# Nanobody design against a DUF2007 domain

The target is a DUF2007 domain-containing protein from a candidate division KSB1 bacterium.

Target sequence: MRQKQVVVGKFDNAFEAEIAKGHLAAAGIDASILKDDGGGMFPSLQQTAGVQLVVAETQEKEARAILQEKSILT

Starting nanobody, numbered sequentially: QVQLVESGGGSVQAGGSLRLSCAASGSISSLSAMAWFRQAPGKGREGVAVIQVRTYYRDAVKGRFTISQDNAKNTLYLQMNSLKPEDTAMYYCAADKSIFFGSFWESSGYYDYWGQGTQVTVSS

Co-folded model of the target and the binder:
């Protein structure tokens, strides 16, 4: 049965998301980056397409703890 | 599964203070970010303050507003001092399970949970 994916981080660019993915990988957490097409249906006045980092639900708690620690350094 | 209910809004003269409250219920242990947004008539919804691990503020309110939370009561607060007429707006509580990085916390479209809002009116 396929594991449910949950969003653990939200970013305004892929560069920061890749750094966060690297931190999770170093802790043995396999994460994926999902890009939001902000220009597709209703582009916002901010024009910032979000980038999301997802992990398996079973790793959500550990991933959040790591990302919370790393968000302070940014 | 998360419900947010704001209170504490009202009318106050410029220079006055108000304290907004946001009661959270439901699956709140999974939340990482809680924020206040505001929307004046004819304007977009803008971020005021967020708390995750660290707090962030919109420049226009720094030094006047303080975001805080009471985990025992599952309540988010916004203490607003030295209020100005330009602070007049509907104030919303927002929350999300994920962590926002950088200034992306201001992106209202990426918060999953919202209250119905409480009106703040500041007269001259």
């Amino acid at each position: 049965m396929r594991q449910k994916q949950v969003v653990v981080g939200k970013f305004d660019n892929a560069f920061e998301a890749e750094i966060a993915k690297g931190h999770l990988a170093a802790a043995g957490i396999d994460a994926s980056i999902l890009k939001d097409d902000g220009g597709g249906m209703f582009p916002s006045l901010q024009q910032t397409a979000g980038v999301q980092l997802v992990v398996a639900e079973t790793q959500e708690k550990e991933a959040r703890a790591i990302l919370q620690e790393k968000s302070i350094l940014t | 599964q998360v419900q947010l209910v704001e209170s504490g809004g009202g009318s106050v003269q410029a220079g006055g203070s108000l304290r907004l409250s946001c009661a959270a219920s439901g699956s709140i242990s999974s939340l990482s970010a809680m924020a206040w947004f505001r929307q004046a008539p004819g304007k977009g919804r803008e971020g005021v303050a967020v708390i995750q691990v660290r707090t962030y503020y919109r420049d226009a309110v720094k030094g006047r507003f303080t975001i805080s939370q009471d985990n025992a009561k599952n309540t988010l607060y916004l203490q607003m001092n030295s209020l100005k007429p330009e602070d007049t707006a509907m104030y919303y509580c927002a929350a999300d399970k994920s962590i926002f990085f950088g200034s992306f916390w201001e992106s209202s479209g990426y918060y999953d949970y919202w209250g119905q809002g409480t009106q703040v009116t500041v007269s001259s």

All structures and outcomes here are computed, not measured, with each edit's effect inferred from a prediction of the complex.

## CDR3 along the target's strand

Problem: Trial 1 makes S98A and F104Y in the binder's CDR3. S98 lies along the target's V7–K10 strand, and F104 touches its K10, F11, D12, T48 and G50. What does moving a hydroxyl between these positions do?

Solution: The modelled interface improves, making this the current lead. A98 rests against target G9 and K10, while Y104 trades the old packing for a backbone hydrogen bond to D12. Alanine may suit the largely nonpolar strand surface, though neither edit is tested alone.

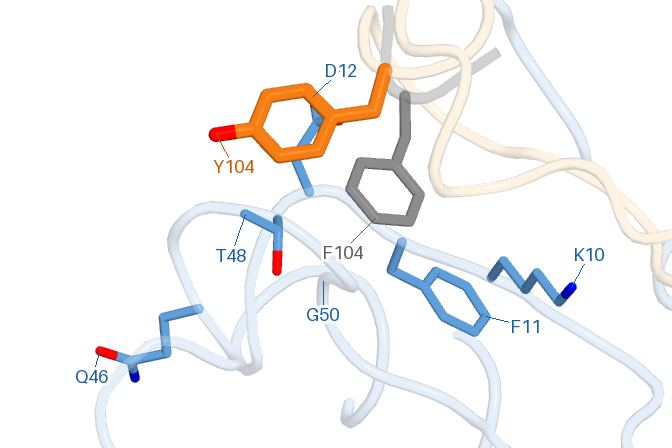
F104Y near target K10, F11 and D12, with the old side chain gray, the new one orange and target residues blue. Dashes in these pictures mark polar contacts in a single prediction; the text goes by what most predictions agree on, which may be fewer bonds.

Problem: Trial 2 makes I99V and S103L. I99 pairs its backbone with target V8 and K10 and leans on helix residues L67 and Q68, while S103 hydrogen-bonds to target D12 and T74. How does the pair fare?

Solution: It scores above the current lead and replaces it. V99 keeps the pairing and adds contact with target R64, and L103 covers K10, F11 and D12 while bonding to T74 through its backbone. Valine may fit more comfortably between strand and helix, and leucine may add useful nonpolar contact.

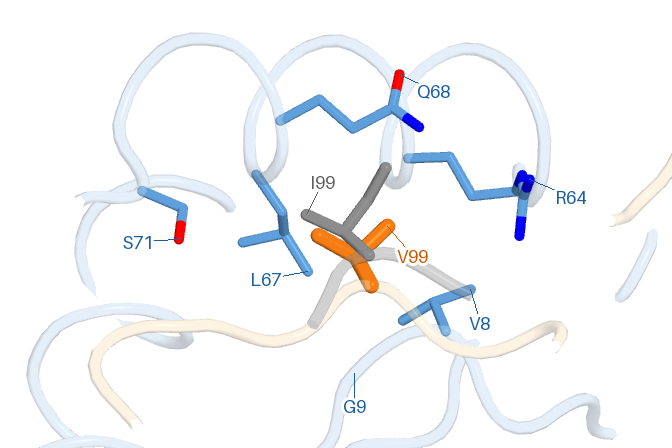
I99V beside target V8, R64, L67 and Q68.

Problem: Trial 3 makes K97R and F100L. The backbone of K97 bonds to target R64, and F100 touches target K10 and L73, with a backbone bond to S71. What follows?

Solution: The modelled interface deteriorates sharply, and no reliable binding mode emerges. The flat ring of F100 may provide support that leucine cannot, but there are no dependable contacts to check this against.

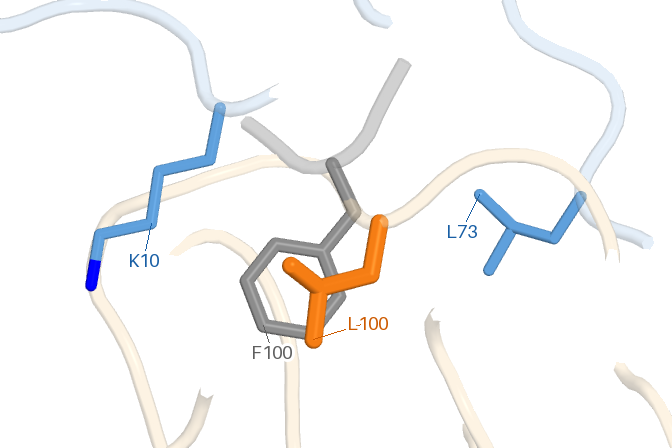
F100L near target K10 and L73, laid onto the earlier design's pose.

Problem: Trial 4 makes F101R, Y104I and Y110W. F101 pairs with the backbone of target K10 and sits among residues including F11, A20 and L67. Y104 bonds to target D12, and Y110 to K10 and D12. Can these rings be exchanged?

Solution: The variant scores far below the current lead, and its placement is uncertain. Putting a charge into the hydrophobic site around F101 is a plausible cause, although the other edits could contribute.

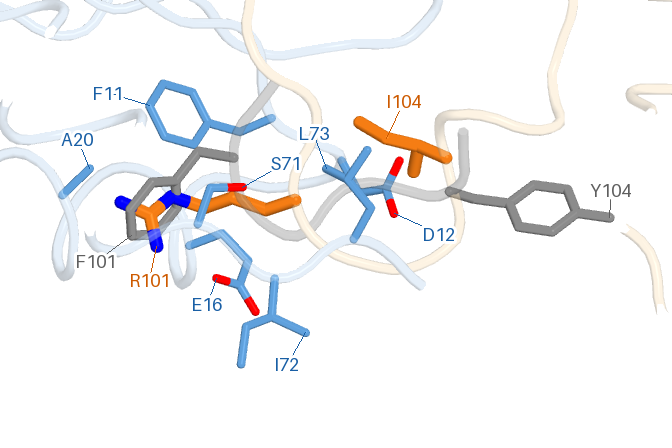
F101R and Y104I with target F11, D12, A20 and S71, laid onto the earlier design's pose.

Problem: Trial 5 makes D96W and L103F. D96 forms a salt bridge with target K10, and L103 touches target K10, F11, D12 and T74. What do aromatic side chains do here?

Solution: A large deterioration follows, leaving the nanobody without a trustworthy docked position. Tryptophan cannot supply the negative charge that complemented K10, and either ring might crowd the loop.

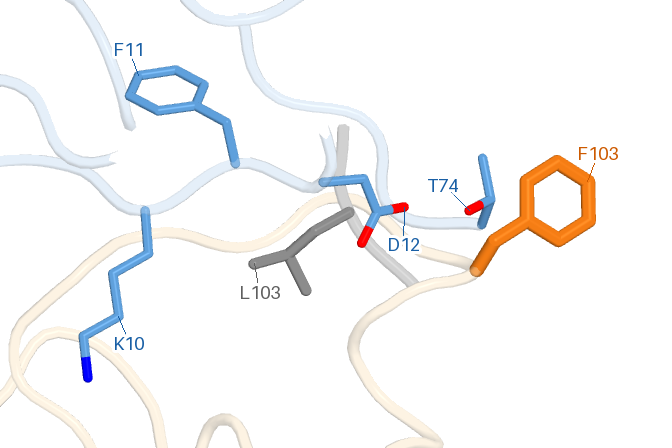
L103F near target K10, F11, D12 and T74, laid onto the earlier design's pose.

## The target's helix and tail

Problem: Trial 6 makes L31Y in CDR1 and G102Y in CDR3. L31 only grazes target R64, and G102 brushes target D12, E16 and the S71–T74 tail. What happens with tyrosine at both?

Solution: The design scores below the current lead. Y31 remains peripheral, while Y102 touches target E16, S71 and I72 and pairs with the I72 backbone. Binder F100 loses target L73. Despite the added contacts, the loop may need glycine's small size or flexibility.

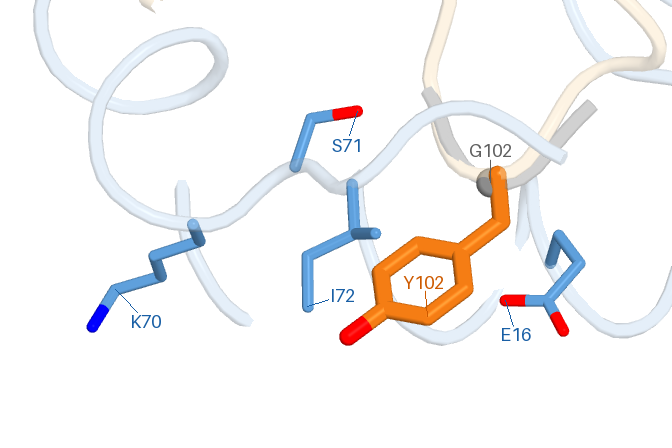
G102Y beside target E16, K70, S71 and I72.

Problem: Trial 7 makes K97Y and V99T. K97 has its backbone bond to target R64, and V99 lies between the target's strand and its R64, L67 and Q68. Does the interface accept these substitutions?

Solution: The modelled interface deteriorates greatly. Y97 hardly reaches R64, and T99 keeps the strand pairing but also loses R64. Threonine resembles valine in shape, so its hydroxyl near L67 may be costly, as may the lost charge at 97.

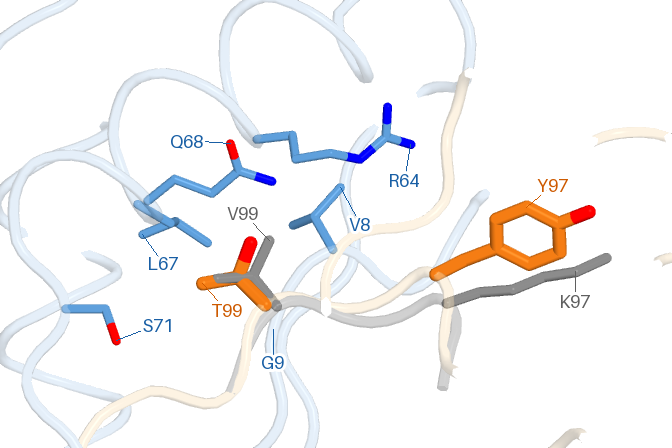
V99T and K97Y near target V8, R64, L67 and Q68.

Problem: Trial 8 makes K97R, Y104L and Y110F. K97 and Y104 bond through their backbones to target R64 and D12, respectively, while Y110 hydrogen-bonds to target K10 and D12. How does this combination compare?

Solution: The modelled interface improves, and all these edits join the current lead. R97 forms a salt bridge with target E60, L104 packs against K10, F11 and D12, and F110 settles against T48, A49 and G50. Charge pairing and nonpolar packing could both help. Since K97R is tolerated here, F100L becomes the likelier problem in trial 3.

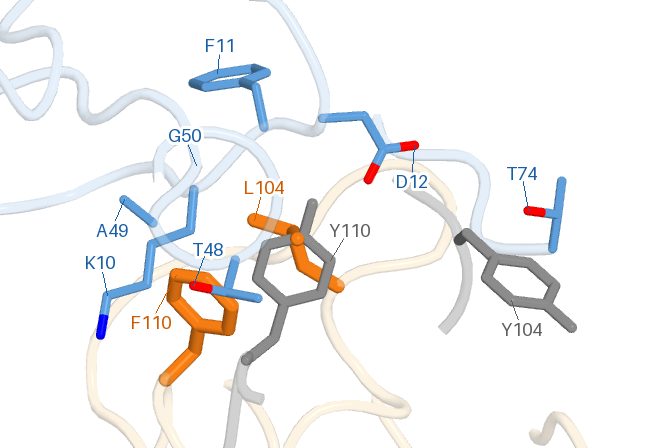
Y110F and Y104L near target K10, F11, D12 and T48–G50.

## CDR3 between strand and helix

Problem: Trial 9 makes F101Y and D112E. F101 nestles against target F11, L67 and S71, while D112 is only loosely near target K10. How much do such conservative edits matter?

Solution: This variant scores far below the current lead. Y101 hydrogen-bonds to the backbone of target L67 instead of packing against that residue, and E112 makes no lasting contact. Binder F100 and L104 lose backbone bonds, suggesting that accommodating the hydroxyl disturbs the loop.

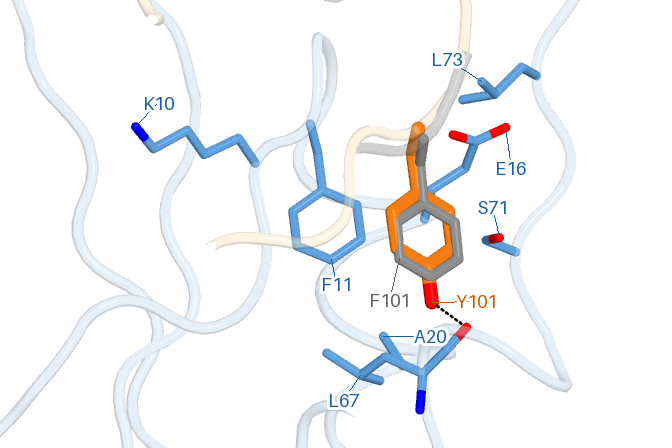
F101Y among target F11, A20, L67 and S71.

Problem: Trial 10 makes V99I and F110Y, restoring starting residues. V99 touches target V8, K10, R64, L67 and Q68, and F110 rests on target T48–G50. What is the effect?

Solution: The modelled interface deteriorates markedly. Both new residues keep the same partners, but binder S32 loses target R64 and Q68, and A98 loses V7. Isoleucine's extra carbon may nudge its neighbours away, though the contacts explain little of so large a drop.

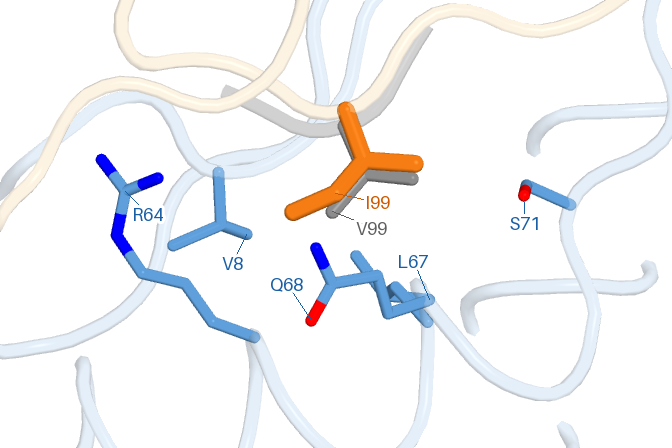
V99I near target V8, R64, L67 and Q68.

Problem: Trial 11 pairs V99I with G102F. V99 sits against the target's strand and helix, and G102 now pairs with the backbone of target I72 and T74. Where does this design land?

Solution: It scores far below the current lead. I99 loses target R64, F102 abandons the tail bonds for K10, F11 and D12, and binder R97 loses its bridge to E60. As in trial 6, a ring at 102 may distort the loop, but V99I could share the cost.

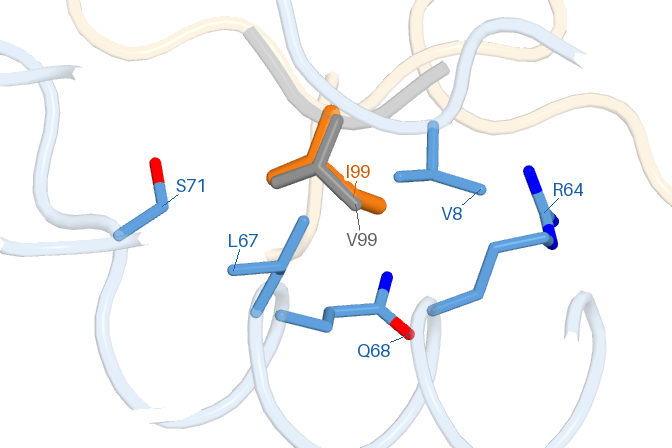
V99I with target R64, L67, Q68 and S71.

Problem: Trial 12 makes F101L and D112S. F101 occupies the site lined by target F11, L67 and S71, and D112 skims target K10. Can smaller side chains serve?

Solution: The deterioration is large. L101 keeps those partners and adds target K70, while S112 stays marginal. Binder G102 and L103 lose backbone bonds to T74 and D12, respectively. Leucine may lack the shape needed to position the loop, and removing the charge at 112 might also matter.

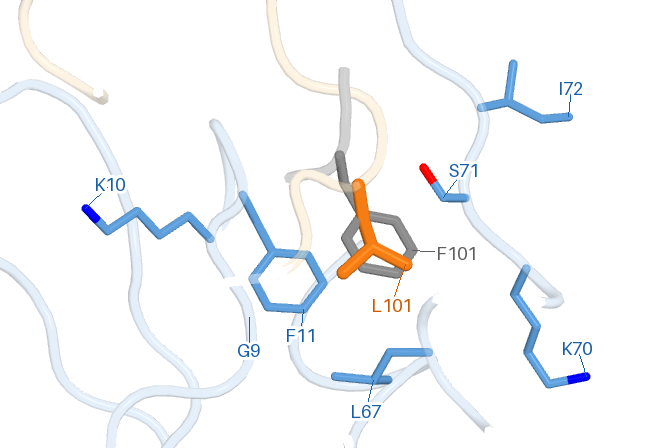
F101L beside target F11, L67, K70 and S71.

Problem: Trial 13 makes D96N and G102I. D96 pairs with the charge of target K10, and G102 with the backbone of target I72 and T74. What do an amide and a branched side chain do?

Solution: The design scores far below the current lead, with no credible arrangement of the complex. Asparagine cannot form the salt bridge, and isoleucine restricts the backbone, so either could be responsible.

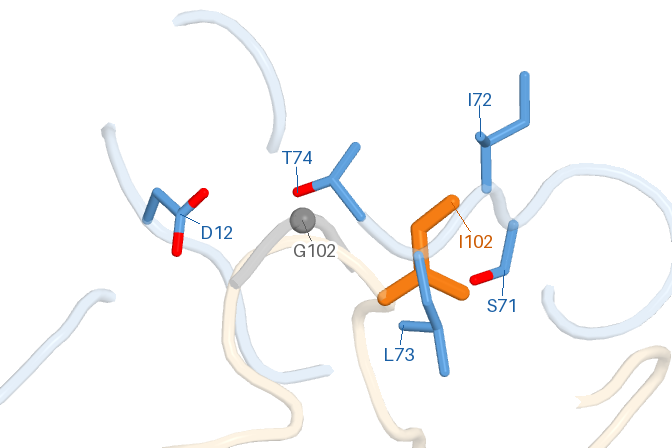
G102I near target D12 and S71–T74, laid onto the earlier design's pose.

## CDR1 and CDR3 around the helix

Problem: Trial 14 makes S32N and V99I. S32, in CDR1, touches target R64 and hydrogen-bonds to Q68, and V99 meets the same helix. How do slightly larger residues fare?

Solution: The modelled interface deteriorates steeply. N32 keeps Q68 but loses R64, and I99 retains valine's partners. Binder Q52, Y56 and F100 lose contacts with the target's tail. Every return to isoleucine accompanies a large drop, which suggests a preference for valine, although V99I is never tested alone.

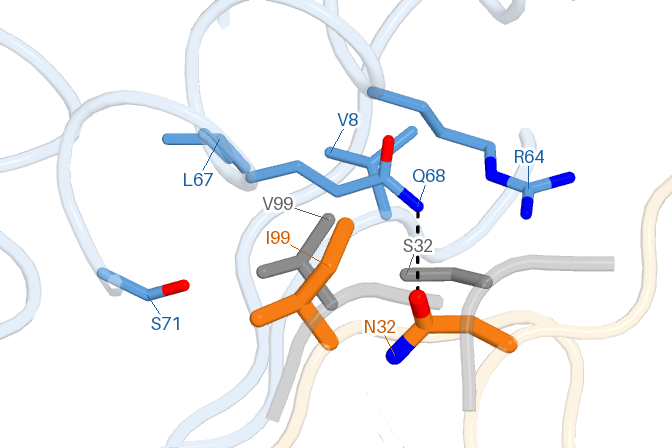
V99I and S32N near target R64, L67 and Q68.

Problem: Trial 15 makes R97H and V99G. R97 bridges to target E60, and V99 fills the space between target V8 and L67. What comes of shortening both?

Solution: The variant scores far below the current lead and cannot be placed with confidence. Histidine is shorter and mostly neutral, making the bridge unlikely, while glycine probably leaves a gap and loosens the strand pairing.

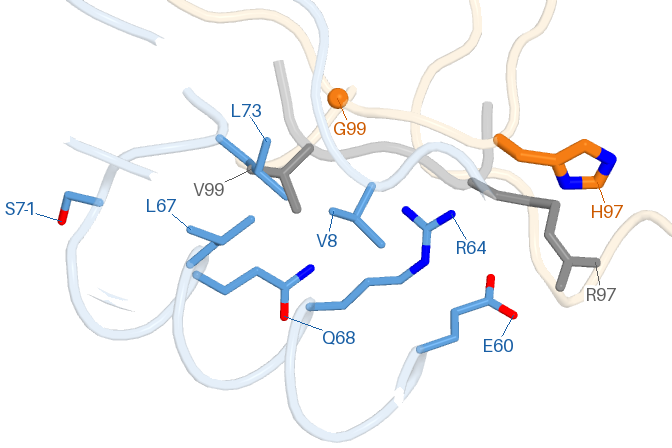
V99G and R97H near target V8, E60 and L67, laid onto the earlier design's pose.

Problem: Trial 16 makes S29G and F101W. S29, in CDR1, has only a glancing contact with target R64, and F101 lies against target F11, L67 and S71. What does a larger ring do?

Solution: The modelled interface deteriorates greatly. G29 has no stable contact, while W101 reaches further, to target I19, A20, H23, K70 and T74. Binder R97 loses E60 and G102 loses I72, so the larger ring may gain its contacts by displacing the loop.

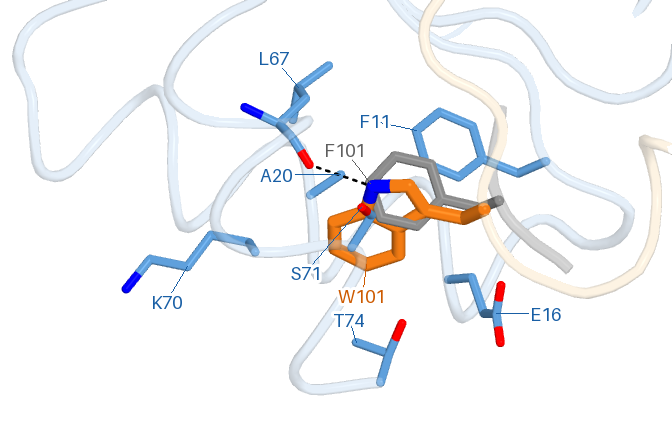
F101W among target F11, A20, L67, K70 and T74.

## What this target wants

The best design comes from trial 8 and carries K97R, S98A, I99V, S103L, F104L and Y110F. It scores far above the start, with a confidently predicted interface.

Final sequence: QVQLVESGGGSVQAGGSLRLSCAASGSISSLSAMAWFRQAPGKGREGVAVIQVRTYYRDAVKGRFTISQDNAKNTLYLQMNSLKPEDTAMYYCAADRAVFFGLLWESSGFYDYWGQGTQVTVSS

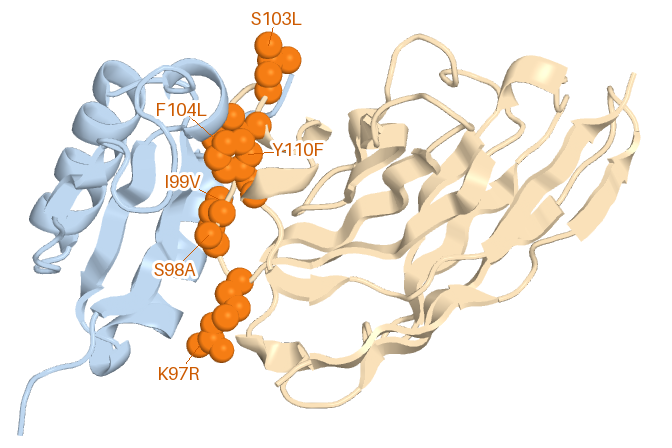
The final complex, with the target pale blue, the binder pale orange and side chains that differ from the start as orange spheres.

The predictions favor a CDR3 that pairs its backbone with target V8 and K10 through binder positions 99 and 101. Compact, nonpolar A98 and V99 suit the strand and adjoining helix, F100 lies against K10, and F101 fits among F11, L67 and S71. Glycine at 102 lets the loop follow the target's tail.

Around this core, they favor an acid at 96 for target K10, arginine at 97 for E60, leucines at 103 and 104 near D12 and the tail, and phenylalanine at 110 against T48–G50.

They disfavor designs that replace F100 or F101, enlarge G102, remove the charge at 96 or 97, or make 99 larger, polar or glycine. Because the edits come in combinations, each preference is an inference, but additional contacts alone do not ensure a better modelled interface.